Interviewer: The target is YlqD from Bacillales: MKILQTATVKQILTEKSKRKLLETYMERKTQLLKECEQLRFEARKIEKSKKFQQAGLTANFEKETDRRKEKIKLLEFQIEQLHMLPLGSELKEKEVQAVVEIGIGDTWDEVSANKTIIIEDGVVKEIR

The starting nanobody is: QVQLVESGGGMVQPGGSLRLSCAASGFTISEYEMSWVRRAPGKGPEWVSSIIDPRGNTLYADSVKGRFTISRDNAKNTLYLQMNSLKPEDTALYYCAKLSLSGGILSMDWGQGTQVTVSS

A model of the two together, with the target as the first chain:
């Protein structure tokens, strides 16, 4: 008889996967910085025109800039924490559904226990 | 929702021992990597120890290896750090941290910390 169970997926932090995460965070930070400069440039153009001063458009640009600055602060914290994490760390990423076969004579506690899938650099390294 | 409450800190003489506790609620600690991180006065965060998996996969910073032992009690949903042979250099605010990936981004949840002071 087949039953459905939840399995937890964890990623091992290796030199390769750590570098990949750092690159992703740096790219996101760079993109956010570019967006802040674009917003600042656009706000200055509107301020000089004075045509939109009373529409509150400068306040909207300020709000959008502040939102991006907060995201940059979060990324900087995450980069710092990622540098602190030891290699070999197992980080929970998601849960998946697994089909488990059960039969007469199986030890219920063993077959009913949720599984953990350990992935190392794209490869299933361990199932426990 | 997610809460981490550290306790067990205090003042101790060099060579002494303390046991830190981290009571967790809102999640099951056995599903996540749990870490101890410390922040000494005027310094940035320093990783101390992690417990990765029930098979006893534990990791320690070189500065504490052989003196500190990380453990957990899944029934109490509590993380521990047994600190022996304490040195003045171990003086810090000690935090319990829950680590995960959320949407491909590293997520760390912290408690408020518990102060450990080692001085004669």

Designer: Every structure and effect described here comes from a computed prediction of the interface, not from measurement.

Interviewer: What does Pro54Glu/Ile105Glu do to the binder?

Designer: Predicted binding is stronger, making this variant the incumbent. In CDR3, Glu105 keeps isoleucine's contact with target Tyr25 and adds a salt bridge to target Arg28. In CDR2, Pro54 has no steady partner, and Glu54 only grazes target Lys10. The salt bridge is a plausible cause, but the substitutions come together.

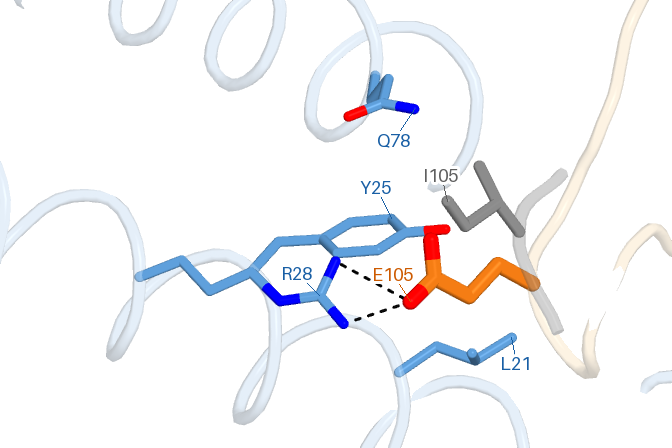
Ile105Glu is shown with the old side chain gray, the new one orange, and target Leu21, Tyr25, Arg28 and Gln78 blue. Here and below, any dashes link polar atoms that lie close in one sampled model; some don't hold up in repeat predictions, and the text doesn't count them.

Interviewer: And Met108Asn, in CDR3?

Designer: It scores above the incumbent and is carried forward. Methionine rests against target Gln81 and Met84, whereas asparagine hydrogen-bonds to Gln81, an amide pairing that seems to suit this spot. Binder Gly104 also gains a backbone hydrogen bond to target Glu93.

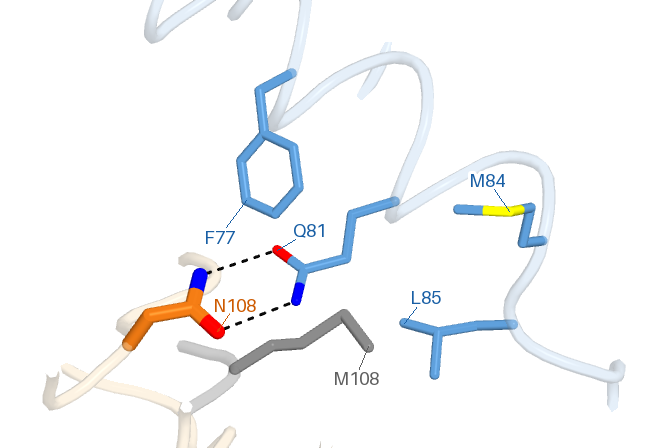
Met108Asn appears with target Phe77, Gln81, Met84 and Leu85.

Interviewer: What about Tyr32Trp/Gly103Ala?

Designer: The calculation disfavors it. In CDR1, either ring lies against target Lys92, and in CDR3, alanine brushes target Glu93 as glycine does. The binder adopts a different pose, which these local contacts don't explain.

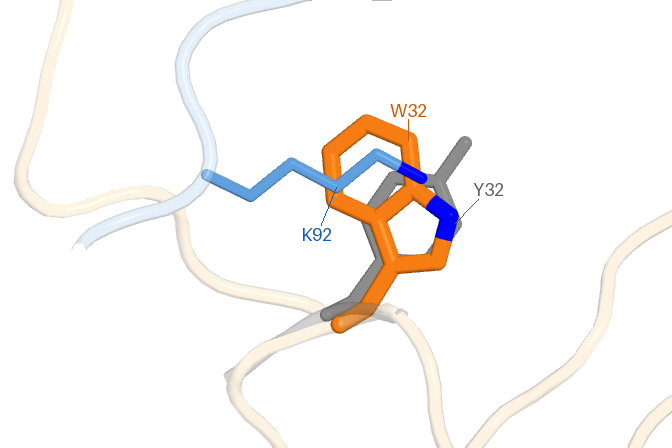
Tyr32Trp appears beside target Lys92, with the old binder laid onto the new pose.

Interviewer: How does Gly103Tyr/Glu105Tyr fare?

Designer: Predicted binding is far weaker, and the binder cannot be placed reliably. Tyrosine lacks the charge that pairs Glu105 with target Arg28, and two new rings may crowd the loop, though their effects cannot be separated.

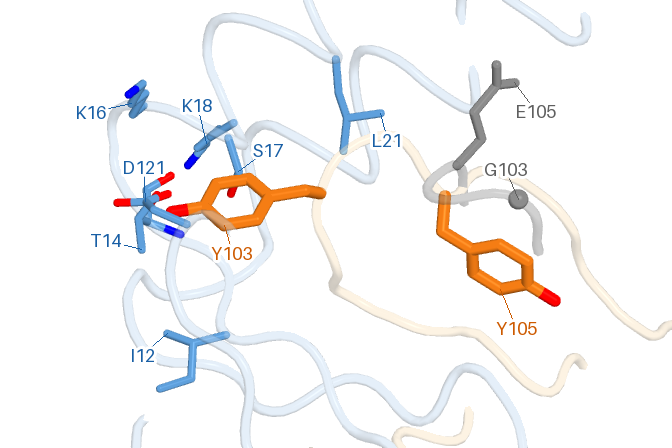
Gly103Tyr/Glu105Tyr is laid onto the earlier pose, near target Thr14, Ser17, Lys18 and Leu21.

Interviewer: And Gly103Asn/Leu106Ile?

Designer: It scores about level, so the incumbent stays. Asn103 remains at the fringe of target Glu93. In CDR3, Ile106 preserves backbone hydrogen bonds to target Tyr25 and Gln78 and packing against Gln81 and Leu82. It loses packing against target Tyr25 and Leu85, with no evident net cost.

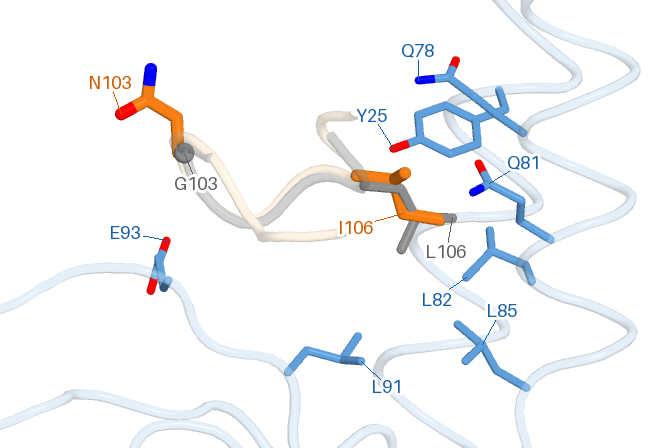
Gly103Asn/Leu106Ile appears with target Tyr25, Gln78, Gln81, Leu82, Leu85 and Glu93.

Interviewer: What happens with Ile52Tyr/Leu106Tyr?

Designer: This is expected to be a much weaker binder. In CDR2, position 52 trades target Pro86 for contact with Glu90 and a backbone hydrogen bond to Lys10. Tyr106 keeps only target Gln81, losing its backbone hydrogen bonds and hydrophobic neighbours. The ring may be too large for leucine's site.

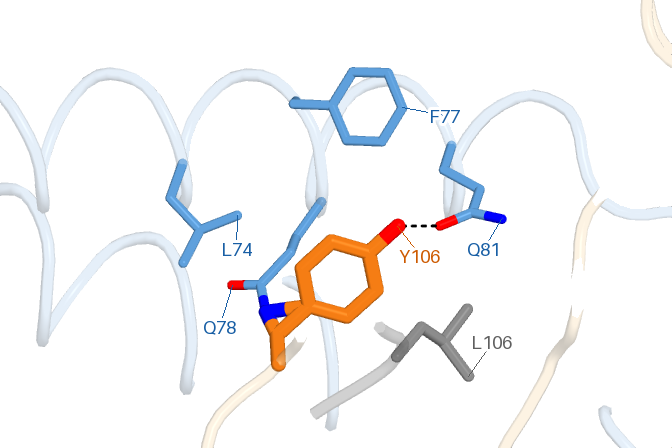
Leu106Tyr appears with target Leu74, Phe77, Gln78 and Gln81, with the old binder laid onto the new pose.

Interviewer: And Ile52Ala/Ser100Lys?

Designer: It scores far below the incumbent, with no dependable pose. Alanine may be too short to reach target Pro86 as isoleucine does. In CDR3, Ser100 skims target Lys92, so a lysine there could meet repulsion.

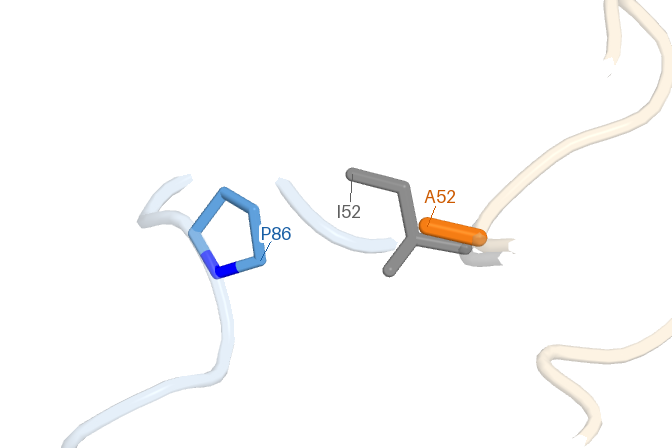
Ile52Ala is laid onto the earlier pose beside target Pro86.

Interviewer: What does Leu101Arg/Leu106Val do?

Designer: It is computed to be highly unfavorable, and the placement is uncertain. In CDR3, Leu101 normally nestles against target Gln11, Leu91 and Glu93 while hydrogen-bonding backbone to backbone with Lys92. Adding charge there while shortening Leu106 probably disturbs the packing on both strand and helix.

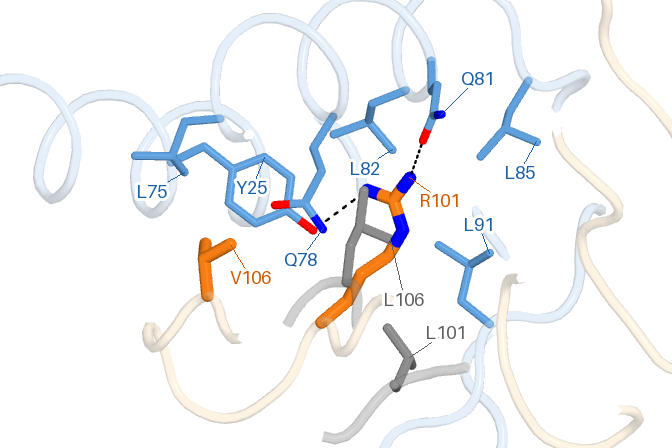
Leu101Arg/Leu106Val appears with target Tyr25, Gln78, Leu82, Leu85 and Leu91.

Interviewer: How about Leu101Phe/Gly103Pro?

Designer: Predicted binding is much weaker. The pose shifts: Phe101 loses the backbone bond to target Lys92, bonds to Tyr25 instead, and lies against Gln78, Leu85 and Leu91. Pro103 meets target Leu21 and Thr24. Proline's rigidity may reshape the loop, so phenylalanine cannot be blamed alone.

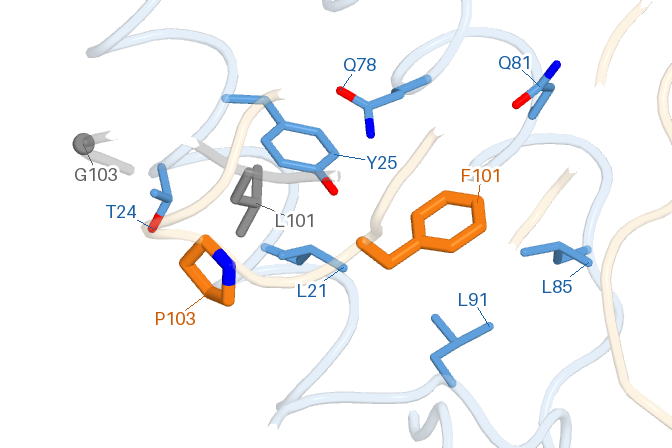
Leu101Phe/Gly103Pro appears with target Leu21, Thr24, Tyr25 and Leu91, with the old binder laid onto the new pose.

Interviewer: And Leu99Phe by itself?

Designer: The calculation strongly disfavors it. Leu99, in CDR3, fits against target Gln81 and Leu85, but phenylalanine only grazes Leu74 and Gln81 in a different pose. Both are hydrophobic, which suggests that size and shape matter here.

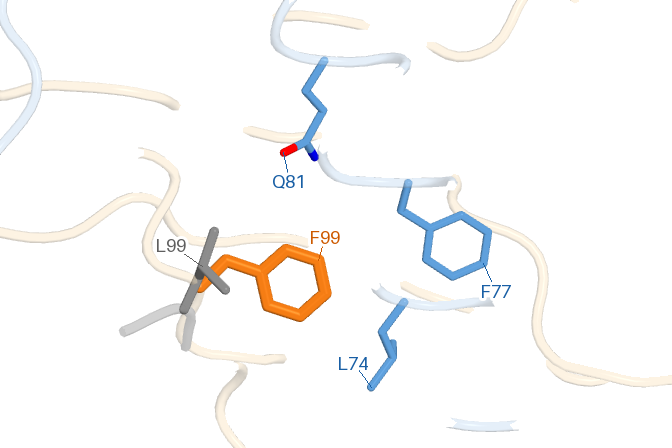
Leu99Phe appears with target Leu74, Phe77 and Gln81, with the old binder laid onto the new pose.

Interviewer: What about Leu99Asn/Leu101His?

Designer: It scores far below the incumbent and yields no trustworthy pose. More polar side chains are probably poor replacements for the leucines covering target Leu85 and Leu91.

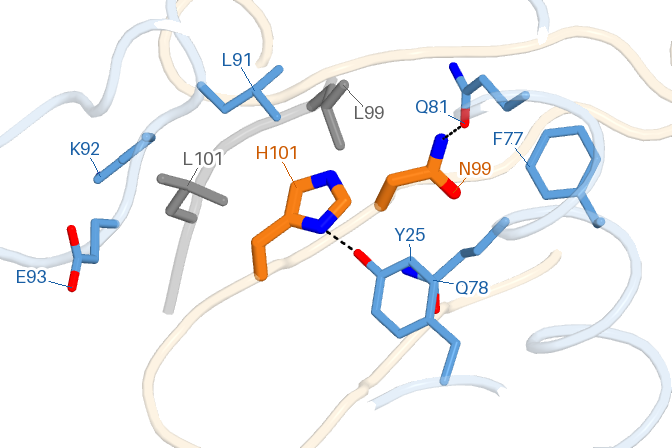
Leu99Asn/Leu101His appears with target Tyr25, Gln81, Leu91, Lys92 and Glu93.

Interviewer: And Ser102His/Glu105Tyr, both in CDR3?

Designer: Predicted binding is weaker. Ser102 has no stable contact, but in the altered pose His102 takes up target Gln11, Leu91 and Glu93, the partners of the incumbent's Leu101. Tyr105 sits against target Leu74, Phe77 and Gln78, without the Arg28 salt bridge. The new contacts apparently fail to compensate.

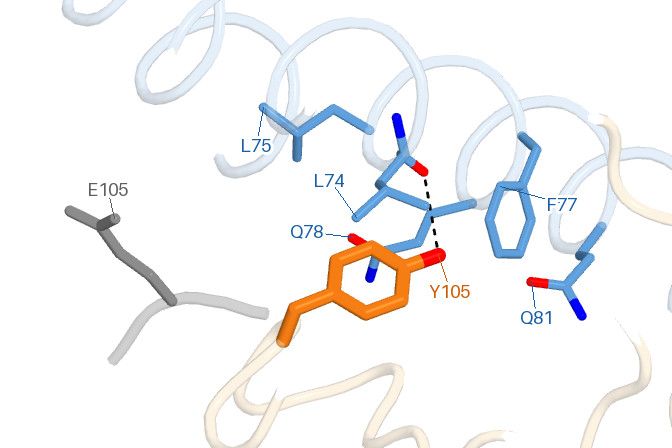
Glu105Tyr appears with target Leu74, Phe77 and Gln78, with the old binder laid onto the new pose.

Interviewer: What does Gly103Arg do alone?

Designer: It is computed to be unfavorable. Arginine turns a glancing contact with target Glu93 into a hydrogen bond to its backbone, but the pose changes. A long, charged side chain may be hard to fit into the original arrangement.

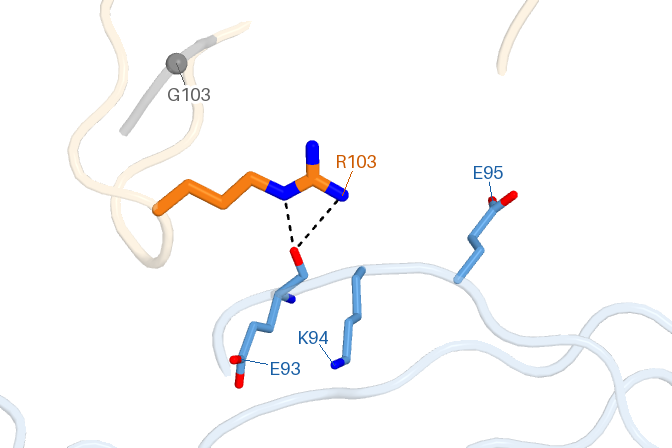
Gly103Arg appears with target Glu93, Lys94 and Glu95, with the old binder laid onto the new pose.

Interviewer: How does Glu33Ile/Leu101Trp fare?

Designer: It is favored by the calculation and becomes the incumbent. In CDR1, Ile33 packs against target Leu85, which glutamate hardly reaches. Trp101 keeps leucine's contacts, including the backbone bond, and extends to target Leu21. Binder Leu106 gains target Leu91 but loses Gln78 and Gln81. Better hydrophobic coverage is the likely benefit, though neither substitution is isolated.

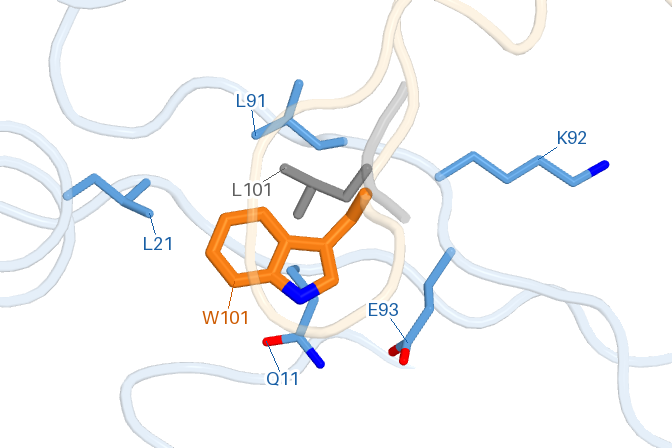
Leu101Trp appears with target Gln11, Leu21, Leu91, Lys92 and Glu93.

Interviewer: And Ser100Thr/Glu105Arg?

Designer: This is expected to be a weaker binder. Threonine, like serine, only skims target Lys92. Arg105 loses the salt bridge to target Arg28 and merely brushes Leu21, Thr24 and Tyr25, so the charge reversal is the likelier cause.

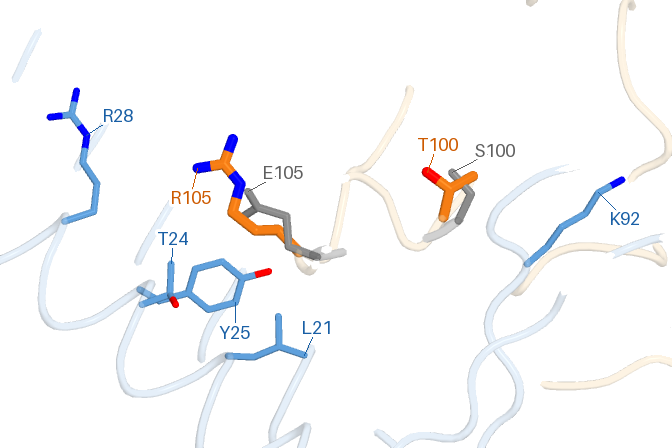
Ser100Thr/Glu105Arg appears with target Leu21, Thr24, Tyr25, Arg28 and Lys92.

Interviewer: What about Asn108Phe?

Designer: Predicted binding is about the same, and Asn108 stays. Phenylalanine exchanges the hydrogen bond to target Gln81 for packing against Phe77 and Gln81, while binder Ile33, Leu99 and Leu106 lose some packing. The gains and losses seem to cancel.

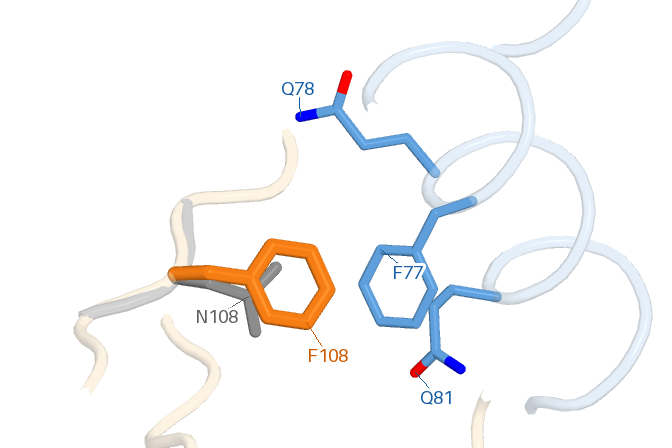
Asn108Phe appears with target Phe77, Gln78 and Gln81.

Interviewer: And Tyr32Gln?

Designer: It is computed to be neutral and is not kept. Glutamine lies along target Lys92 as tyrosine does, suggesting that a ring is unnecessary.

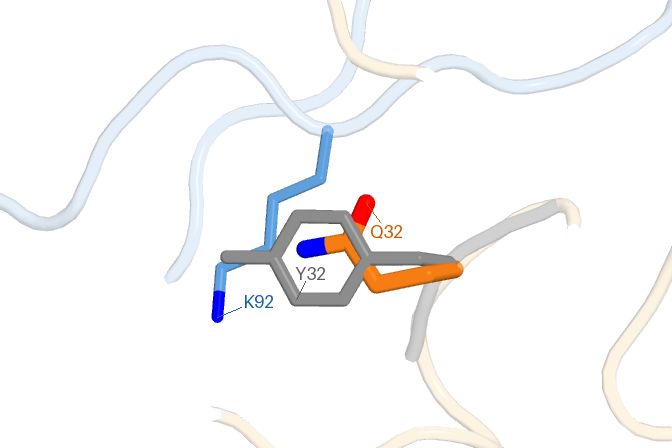
Tyr32Gln appears beside target Lys92.

Interviewer: What about Tyr32Phe?

Designer: It scores about even with the incumbent, which stays. The contact with target Lys92 persists, so the hydroxyl seems dispensable.

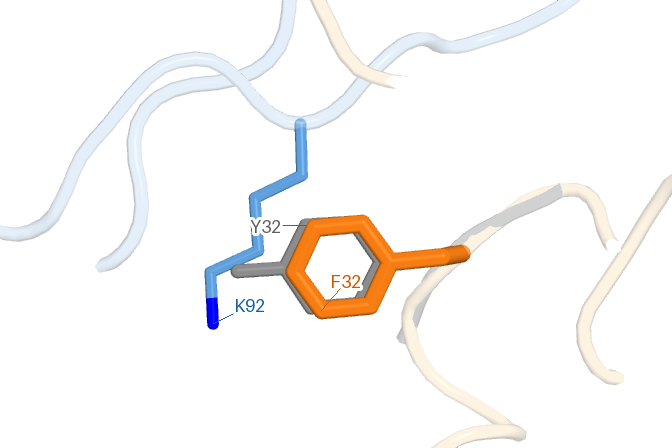
Tyr32Phe appears beside target Lys92.

Interviewer: Which design ranks highest overall?

Designer: The one carrying Glu33Ile/Pro54Glu/Leu101Trp/Ile105Glu/Met108Asn, with a confidently modelled interface and far stronger predicted binding than the start: QVQLVESGGGMVQPGGSLRLSCAASGFTISEYIMSWVRRAPGKGPEWVSSIIDERGNTLYADSVKGRFTISRDNAKNTLYLQMNSLKPEDTALYYCAKLSWSGGELSNDWGQGTQVTVSS

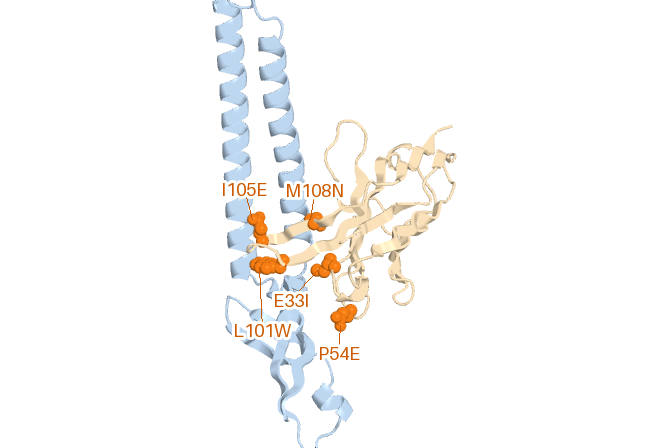
The whole complex shows the target pale blue, the binder pale orange, and side chains that differ from the start as orange spheres.

Interviewer: What does this target want from a binder?

Designer: The predictions favor a closely fitted hydrophobic centre, with binder Ile33, Leu99, Trp101 and Leu106 covering target Leu21, Leu82, Leu85 and Leu91. They favor leucine over phenylalanine at 99, leucine or isoleucine at 106, and a large hydrophobic residue at 101 that keeps the backbone bond to target Lys92.

Around that centre, they favor glutamate at 105 facing target Arg28, and asparagine or phenylalanine at 108 beside target Gln81. In the final model, binder Glu54 pairs with target Lys10, binder Ile52 covers target Pro86, and framework Trp47 and Trp110 meet target Met84 and Phe77. Binder position 32 accepts tyrosine, phenylalanine or glutamine.

The calculation disfavors arginine at 103. It also disfavors variants with tyrosine or arginine at 105, tyrosine at 106, or polar residues at 99 and 101, though that evidence comes from paired substitutions.